Target: DUF6883 domain-containing protein from Sphingomonas

Target sequence: MIGLPGIRVVEIAKVEAYLLNRDHPTGRAKATFFGRFGYDSSDPIAFAVALDRHGATRPIVRTSSNAYGIKHEVRCSLETPDGRNPCIVTIWLQPDGEAGCRLVTAYPADHR

Starting minibinder: MKSEKELKKEASLVLEEISELQFPGLSESMKKALKLIFEDPEIKISKKEFIKILEEFIDMVENGREEIGLPEEEYEENLKFLKKVLKELKKQ

A model of the two together, with the target as the first chain:
């Protein structure tokens, strides 16, 4: 199964300030979830690399577009240090006229 | 409790996420604007202007649930958080 082609960007600031930030009001649930599987703010690069690999290697299950860009939804198994590899969704933005994608967000998914 | 600066910073991360989900491609300009608010406190939108922007975003979020596509619990939590920020900023 082919994931997103080309360059993918995972912004470390987004990882540190939101996705792995237990002190952010709505990011806290995400940080708690990913922390259960071994990703925390002590090594944000490891999480960013895992998210990049998720986008690179997992199926694109939905693509939607408007006049300005394309949104890709990638699902399921995230490689995690503890090997449980939970099902997640990563959402990627490809602005119109650009070849690369940037991570928008990630969240837990049902396996079913 | 939380300062205006902290509230804007926390809200801007949610606004960025939702704008990118709802409006692919347009978010780059919005992201740059939010980043300036976040990283340069001397060049920032006034509280009154931020409140107006936040009110318009909340309306768009309420009308754009399908395009945003987040799981129901995350959508509702983000919307509730943005409304709480709005209420808190208006009190300050």
């Amino acid at each position: 199964m082919i994931g997103l082609p080309g360059i993918r960007v995972v912004e470390i600031a987004k990882v540190e300030a939101y996705l792995l930030n237990r002190d952010h009001p709505t990011g806290r649930a995400k940080a708690t979830f990913f922390g259960r599987f071994g990703y925390d703010s002590s090594d944000p690069i490891a999480f960013a690399v895992a998210l990049d690999r998720h986008g690179a290697t997992r199926p694109i299950v939905r693509t939607s577009s408007n006049a300005y860009g394309i949104k890709h939804e990638v699902r399921c198994s995230l490689e995690t240090p503890d090997g449980r590899n939970p099902c997640i969704v990563t959402i990627w933005l490809q602005p119109d006229g650009e070849a690369g994608c940037r991570l928008v967000t990630a969240y837990p998914a049902d396996h079913r | 409790m939380k300062s205006e600066k902290e509230l804007k910073k926390e809200a801007s991360l949610v606004l960025e996420e939702i704008s990118e989900l709802q409006f692919p491609g347009l978010s780059e300009s919005m992201k740059k604007a939010l980043k300036l608010i976040f990283e340069d406190p001397e060049i920032k939108i006034s509280k009154k202007e931020f409140i107006k922007i936040l009110e318009e975003f909340i309306d768009m979020v309420e009308n754009g649930r399908e395009e945003i596509g987040l799981p129901e619990e995350e959508y509702e939590e983000n919307l509730k958080f943005l409304k709480k920020v709005l209420k808190e900023l208006k009190k300050q």

All structures and binding effects here are computed, not measured.

## Candidate 1

Is Leu13Phe bad news for binding?

Prediction: No, binding improves. In the binder's first helix, Phe13 keeps leucine's contacts with target Ala17 and Tyr18 and adds Lys14, suggesting that the larger ring covers this patch better. Several salt bridges rearrange elsewhere. This becomes the parent sequence.

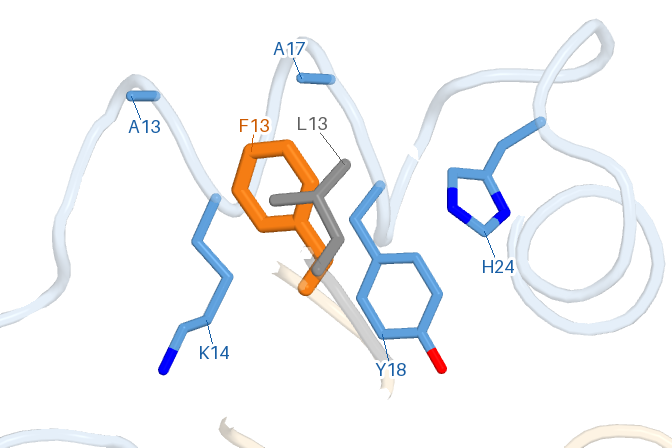
Leu13Phe near target Lys14, Ala17 and Tyr18, with the old side chain gray, the new one orange and target residues blue. Throughout, dashed lines are the polar contacts of just the one model drawn; some don't hold up in repeat predictions, and the text doesn't count them.

## Candidate 2

Assume Glu16Lys+Lys35Asn+Asn78Gln is introduced. Does predicted binding drop?

Prediction: No, it stays about level. Binder position 16 trades a salt bridge with target Arg102 for one with Glu11, but still has a like charge nearby. Position 78 moves its hydrogen bond from target Thr26 to Tyr18, and position 35 makes no lasting contact either way. The parent sequence stays.

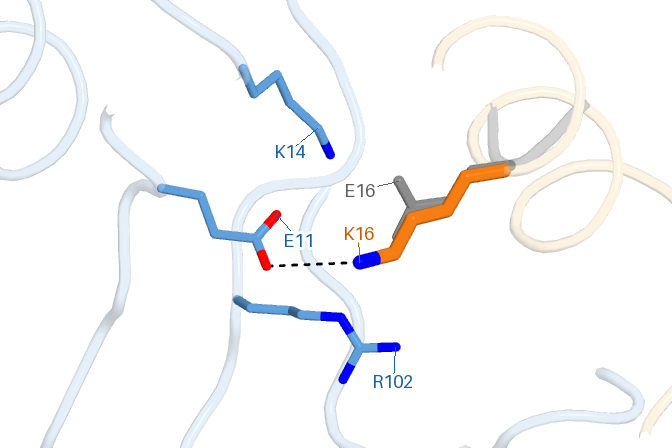
Glu16Lys near target Glu11, Lys14 and Arg102.

## Candidate 3

Where does Glu16Lys+Phe23Ile+Lys35Asn belong: stronger binder, weaker binder or no change?

Prediction: Stronger binder. Lys16 again pairs with target Glu11, and binder Asn35 grazes target Tyr68. Loop position 23 exchanges a backbone hydrogen bond with target Ala67 for packing against Lys71. The advantage over candidate 2 may come from gaining Ile23, keeping Asn78 or both. All three mutations carry forward.

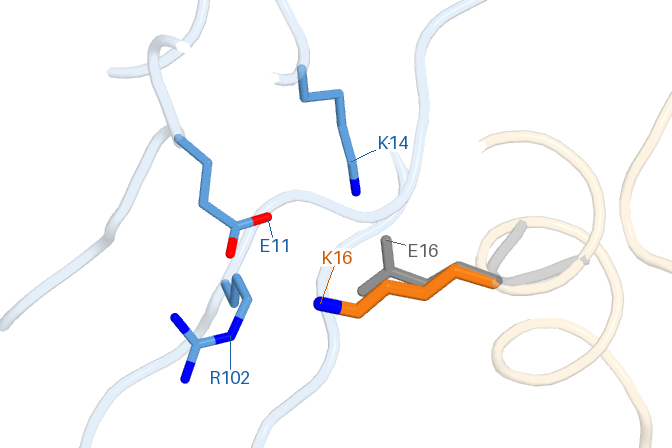
Glu16Lys beside target Glu11, Lys14 and Arg102.

## Candidate 4

Might Leu34Ala+Phe38Arg+Pro71Ile be expected to bind more poorly?

Prediction: Yes, far more poorly, with no reliable bound arrangement. In the parent sequence, Pro71 rests on target Tyr107, while second-helix Leu34 and Phe38 only skim target Tyr68. These two hydrophobic residues may support the binder's fold, but no single mutation can be blamed. None is kept.

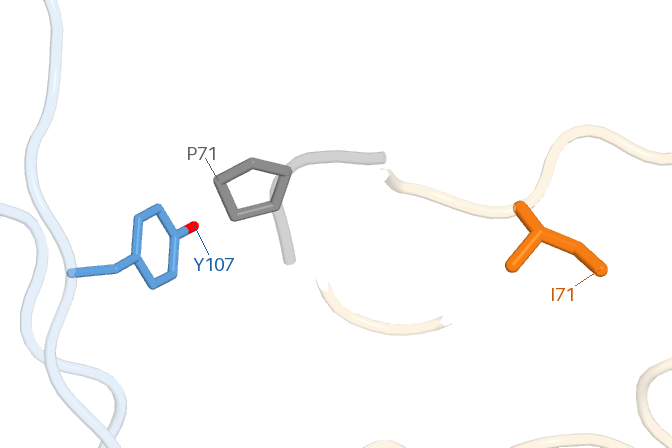
Pro71Ile near target Tyr107, overlaid on the parent's pose.

## Candidate 5

Is the binder worse after Gln22Asn than the parent sequence is?

Prediction: No, it binds better. This loop residue touches the target only lightly, at Asn66 and Ala67 before and Ser65, Asn66 and Lys71 after. The benefit may be indirect, since neighboring binder Leu21 gains a backbone hydrogen bond to target Asn66. Asn22 joins the parent sequence.

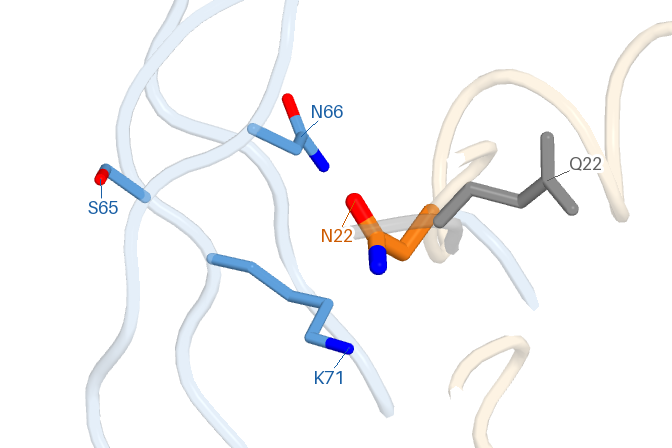
Gln22Asn near target Ser65, Asn66 and Lys71.

## Candidate 6

Does Phe13Lys+Glu20Lys+Lys31Asn spell trouble for binding?

Prediction: Yes, binding suffers greatly, and the binder cannot be placed with confidence. The mutations remove the Phe13 ring, reverse the charge that pairs binder Glu20 with target Arg102, and shorten binder Lys31, which hydrogen-bonds to the backbone of target Ala67. Any of these could matter, and all are discarded.

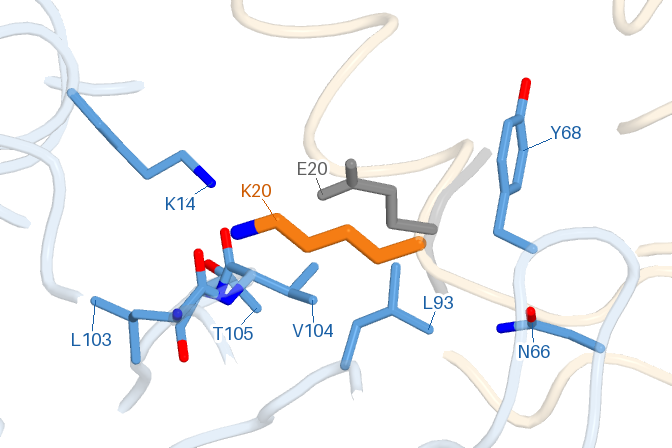
Glu20Lys near target Asn66, Leu93 and Val104, overlaid on the parent's pose.

## Candidate 7

Suppose Lys16Gln is introduced. Is binding predicted to drop?

Prediction: Yes, it drops. Neutral glutamine loses the salt bridge to target Glu11 and merely brushes Arg102. That pairing appears to be worth the cost of placing lysine near a positive target residue. Lys16 stays.

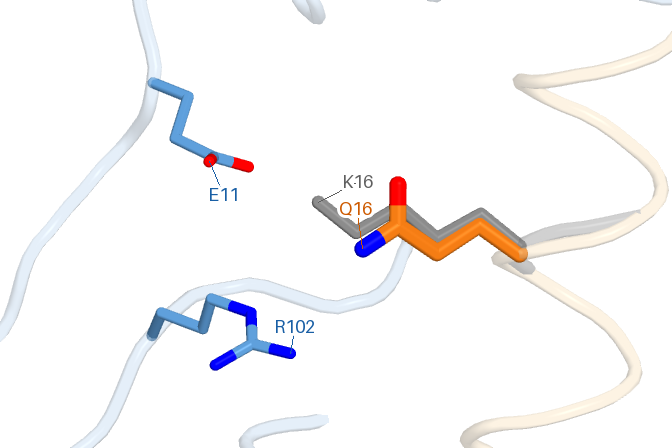
Lys16Gln near target Glu11 and Arg102.

## Candidate 8

Which bin fits Phe13Ile: stronger binder, weaker binder or no change?

Prediction: Much weaker binder. Isoleucine still meets target Ala17 and Tyr18 but misses Lys14, and the salt bridges from binder Lys16 and Glu17 to target Glu11 and Lys30 disappear. Hydrophobicity alone seems insufficient without the ring's reach and shape. Phe13 stays.

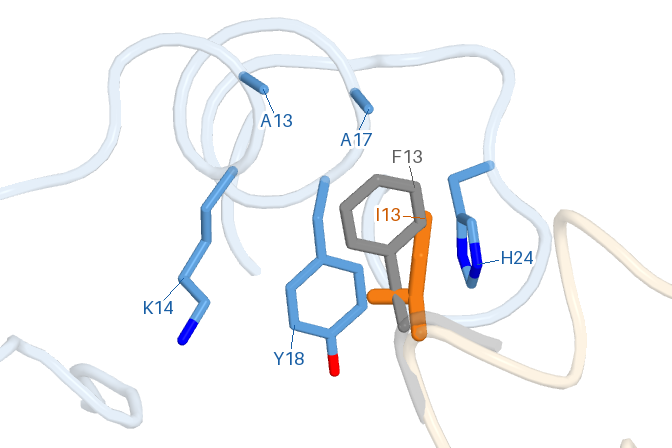
Phe13Ile near target Lys14, Ala17 and Tyr18.

## Candidate 9

Might Lys2Met+Glu10Lys+Leu21Pro bind the target more poorly?

Prediction: Yes, much poorer binding is expected, and no dependable pose emerges. In the parent sequence, Lys2 is peripheral, Glu10 lies against target His24 and Pro25, and Leu21 packs against target Ile91 and Val104. Proline could distort the first helix and its backbone hydrogen bonds, though its effect is not isolated. The set is dropped.

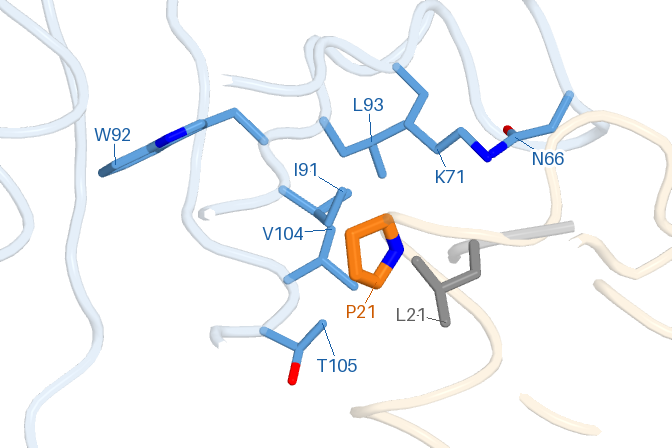
Leu21Pro near target Asn66, Lys71, Ile91 and Val104, overlaid on the parent's pose.

## Candidate 10

Does Glu17Asp+Leu21Phe+Leu26Tyr make a worse binder than the parent sequence?

Prediction: Yes, far worse, with no trustworthy complex. Binder Glu17 normally hydrogen-bonds to target Tyr18 and Thr105 and pairs with Lys30, a network aspartate may be too short to span. The new rings might also crowd target Ile91 and Val104 at position 21, or Ala67 and Tyr68 at position 26. Nothing carries forward.

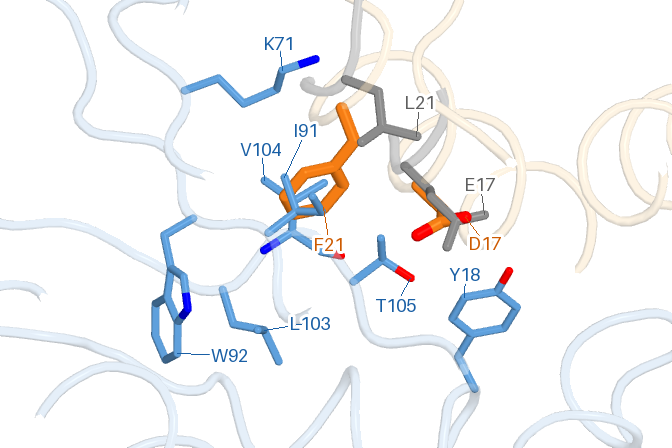
Leu21Phe and Glu17Asp near target Tyr18, Ile91, Val104 and Thr105, overlaid on the parent's pose.

## Candidate 11

Is Phe13Leu bad news for binding?

Prediction: Yes, binding suffers badly. With the original leucine restored, the binder shifts, and position 13 leaves target Lys14, Ala17 and Tyr18 for His24 and Pro25. Binder Glu10 loses its hold on target His24, and binder Lys16 its salt bridge. Phe13, which seems to keep the helix aligned, is retained.

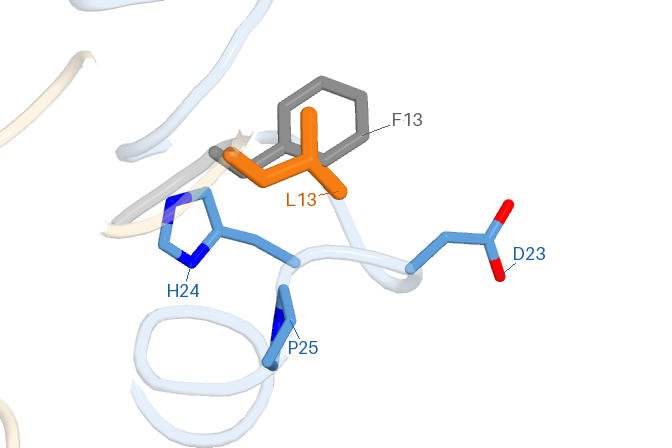
Phe13Leu near target Asp23, His24 and Pro25, with the parent overlaid on the new pose.

## Candidate 12

Assume Asn78Arg is introduced. Does predicted binding fall?

Prediction: Yes, steeply. In the binder's fourth helix, Asn78 hydrogen-bonds to target Thr26. Arginine gives this up and brings positive charge near target Lys30, which loses its salt bridge with binder Glu17. Repulsion and bulk are plausible causes, since neutral glutamine appears tolerated in candidate 2. Asn78 stays.

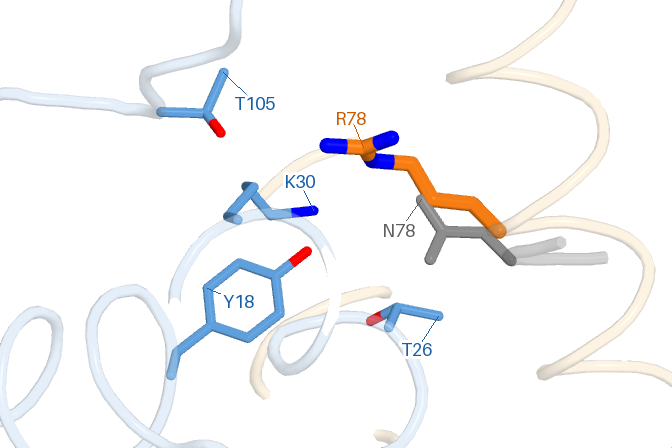
Asn78Arg near target Tyr18, Thr26 and Lys30.

## Candidate 13

How does Phe13Leu+Met30Val+Asn35Ala sort: stronger binder, weaker binder or no change?

Prediction: Much weaker binder. The pose shifts again, taking Leu13 to target His24 and Pro25. Binder position 30 has no consistent contact before or after, and position 35 loses its faint touch on target Tyr68. Phe13Leu alone causes a large predicted loss, so it could account for this one. The parent sequence stands.

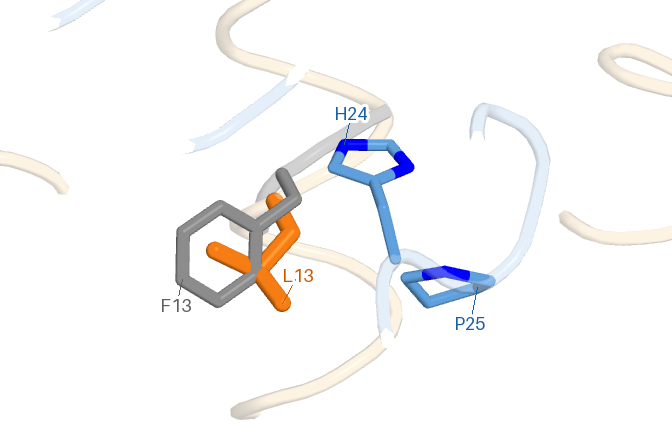
Phe13Leu near target His24 and Pro25, with the parent overlaid on the new pose.

## Candidate 14

Should Glu17Tyr+Leu26Arg+Asn35Glu be expected to bind more poorly?

Prediction: Yes, far more poorly, and its placement is uncertain. Tyrosine cannot replace the salt bridge from binder Glu17 to target Lys30, while the other mutations add charges at positions near target Tyr68. Their effects cannot be separated, and none is adopted.

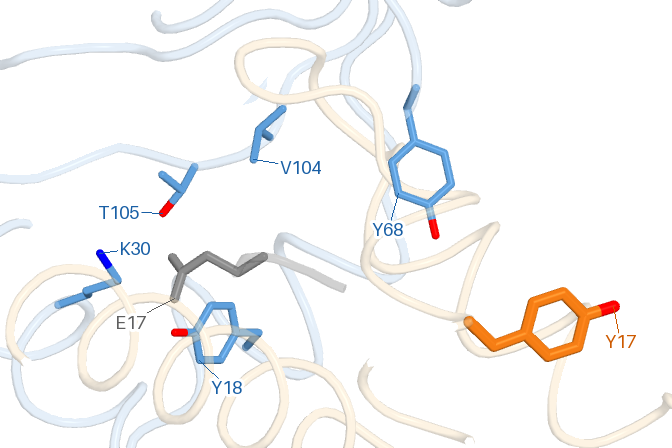
Glu17Tyr near target Tyr18, Lys30 and Thr105, overlaid on the parent's pose.

## Candidate 15

Is the Glu10Asn variant a worse binder than the parent sequence?

Prediction: Yes, it binds worse. Asparagine preserves the backbone hydrogen bond to target His24 and the packing against His24 and Pro25, so local contacts do not explain the decline. Elsewhere, binder Glu17 loses its pairing with target Lys30, which may contribute. Glu10 stays.

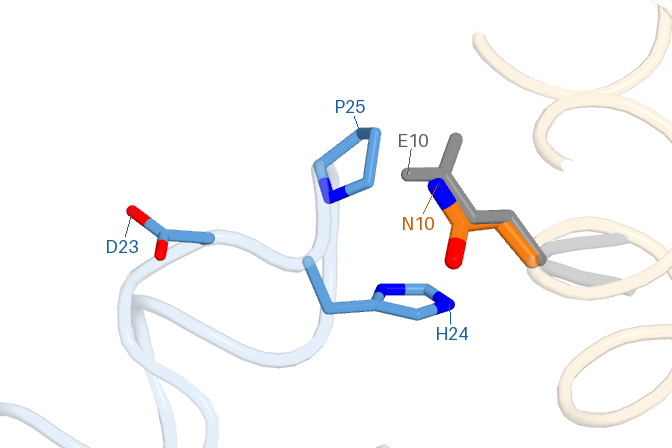
Glu10Asn near target Asp23, His24 and Pro25.

## Candidate 16

Does Asn35Lys spell trouble for binding?

Prediction: Yes, binding weakens. Restoring the starting lysine in the second helix removes a glancing contact with target Tyr68, while binder Phe13 gains one with target Ala13. These small changes offer no clear explanation. Asn35 stays.

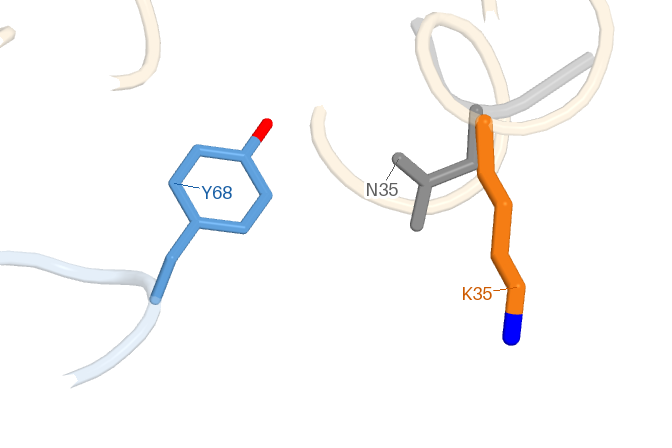
Asn35Lys near target Tyr68.

## The final design

The best design is candidate 5, carrying Leu13Phe+Glu16Lys+Gln22Asn+Phe23Ile+Lys35Asn. It is predicted to bind far better than the starting minibinder, with a confidently modelled interface.

Final sequence: MKSEKELKKEASFVLKEISELNIPGLSESMKKALNLIFEDPEIKISKKEFIKILEEFIDMVENGREEIGLPEEEYEENLKFLKKVLKELKKQ

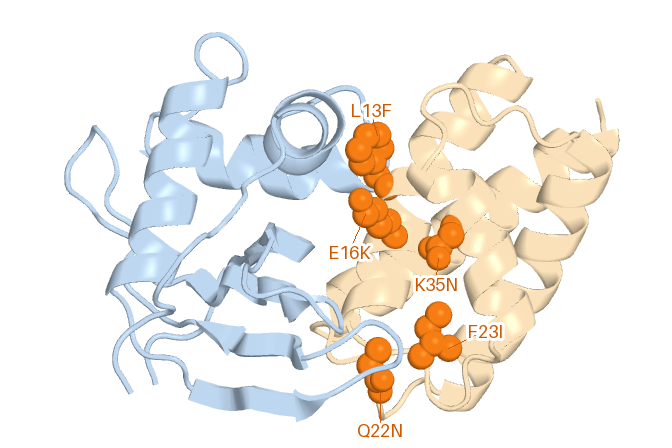
The final complex, with the target pale blue, the binder pale orange and side chains that differ from the start as orange spheres.

## What this target wants

The predictions favor an interface built around the binder's first helix. The clearest preferences there are phenylalanine at 13, against target Lys14, Ala17 and Tyr18, lysine at 16, facing target Glu11, and glutamate at 10, beside target His24 and Pro25. The modelled contacts also support glutamate at 17 for target Tyr18, Lys30 and Thr105, glutamate at 20 for target Arg102, and leucine at 21 for target Ile91 and Val104, although these three positions are mutated only in combinations.

Beyond that helix, the predictions favor asparagine at binder positions 22, 35 and 78, the last hydrogen-bonding to target Thr26. They argue against smaller aliphatic residues at 13, removing the positive charge at 16, lysine at 35, and arginine at 78 beside target Lys30.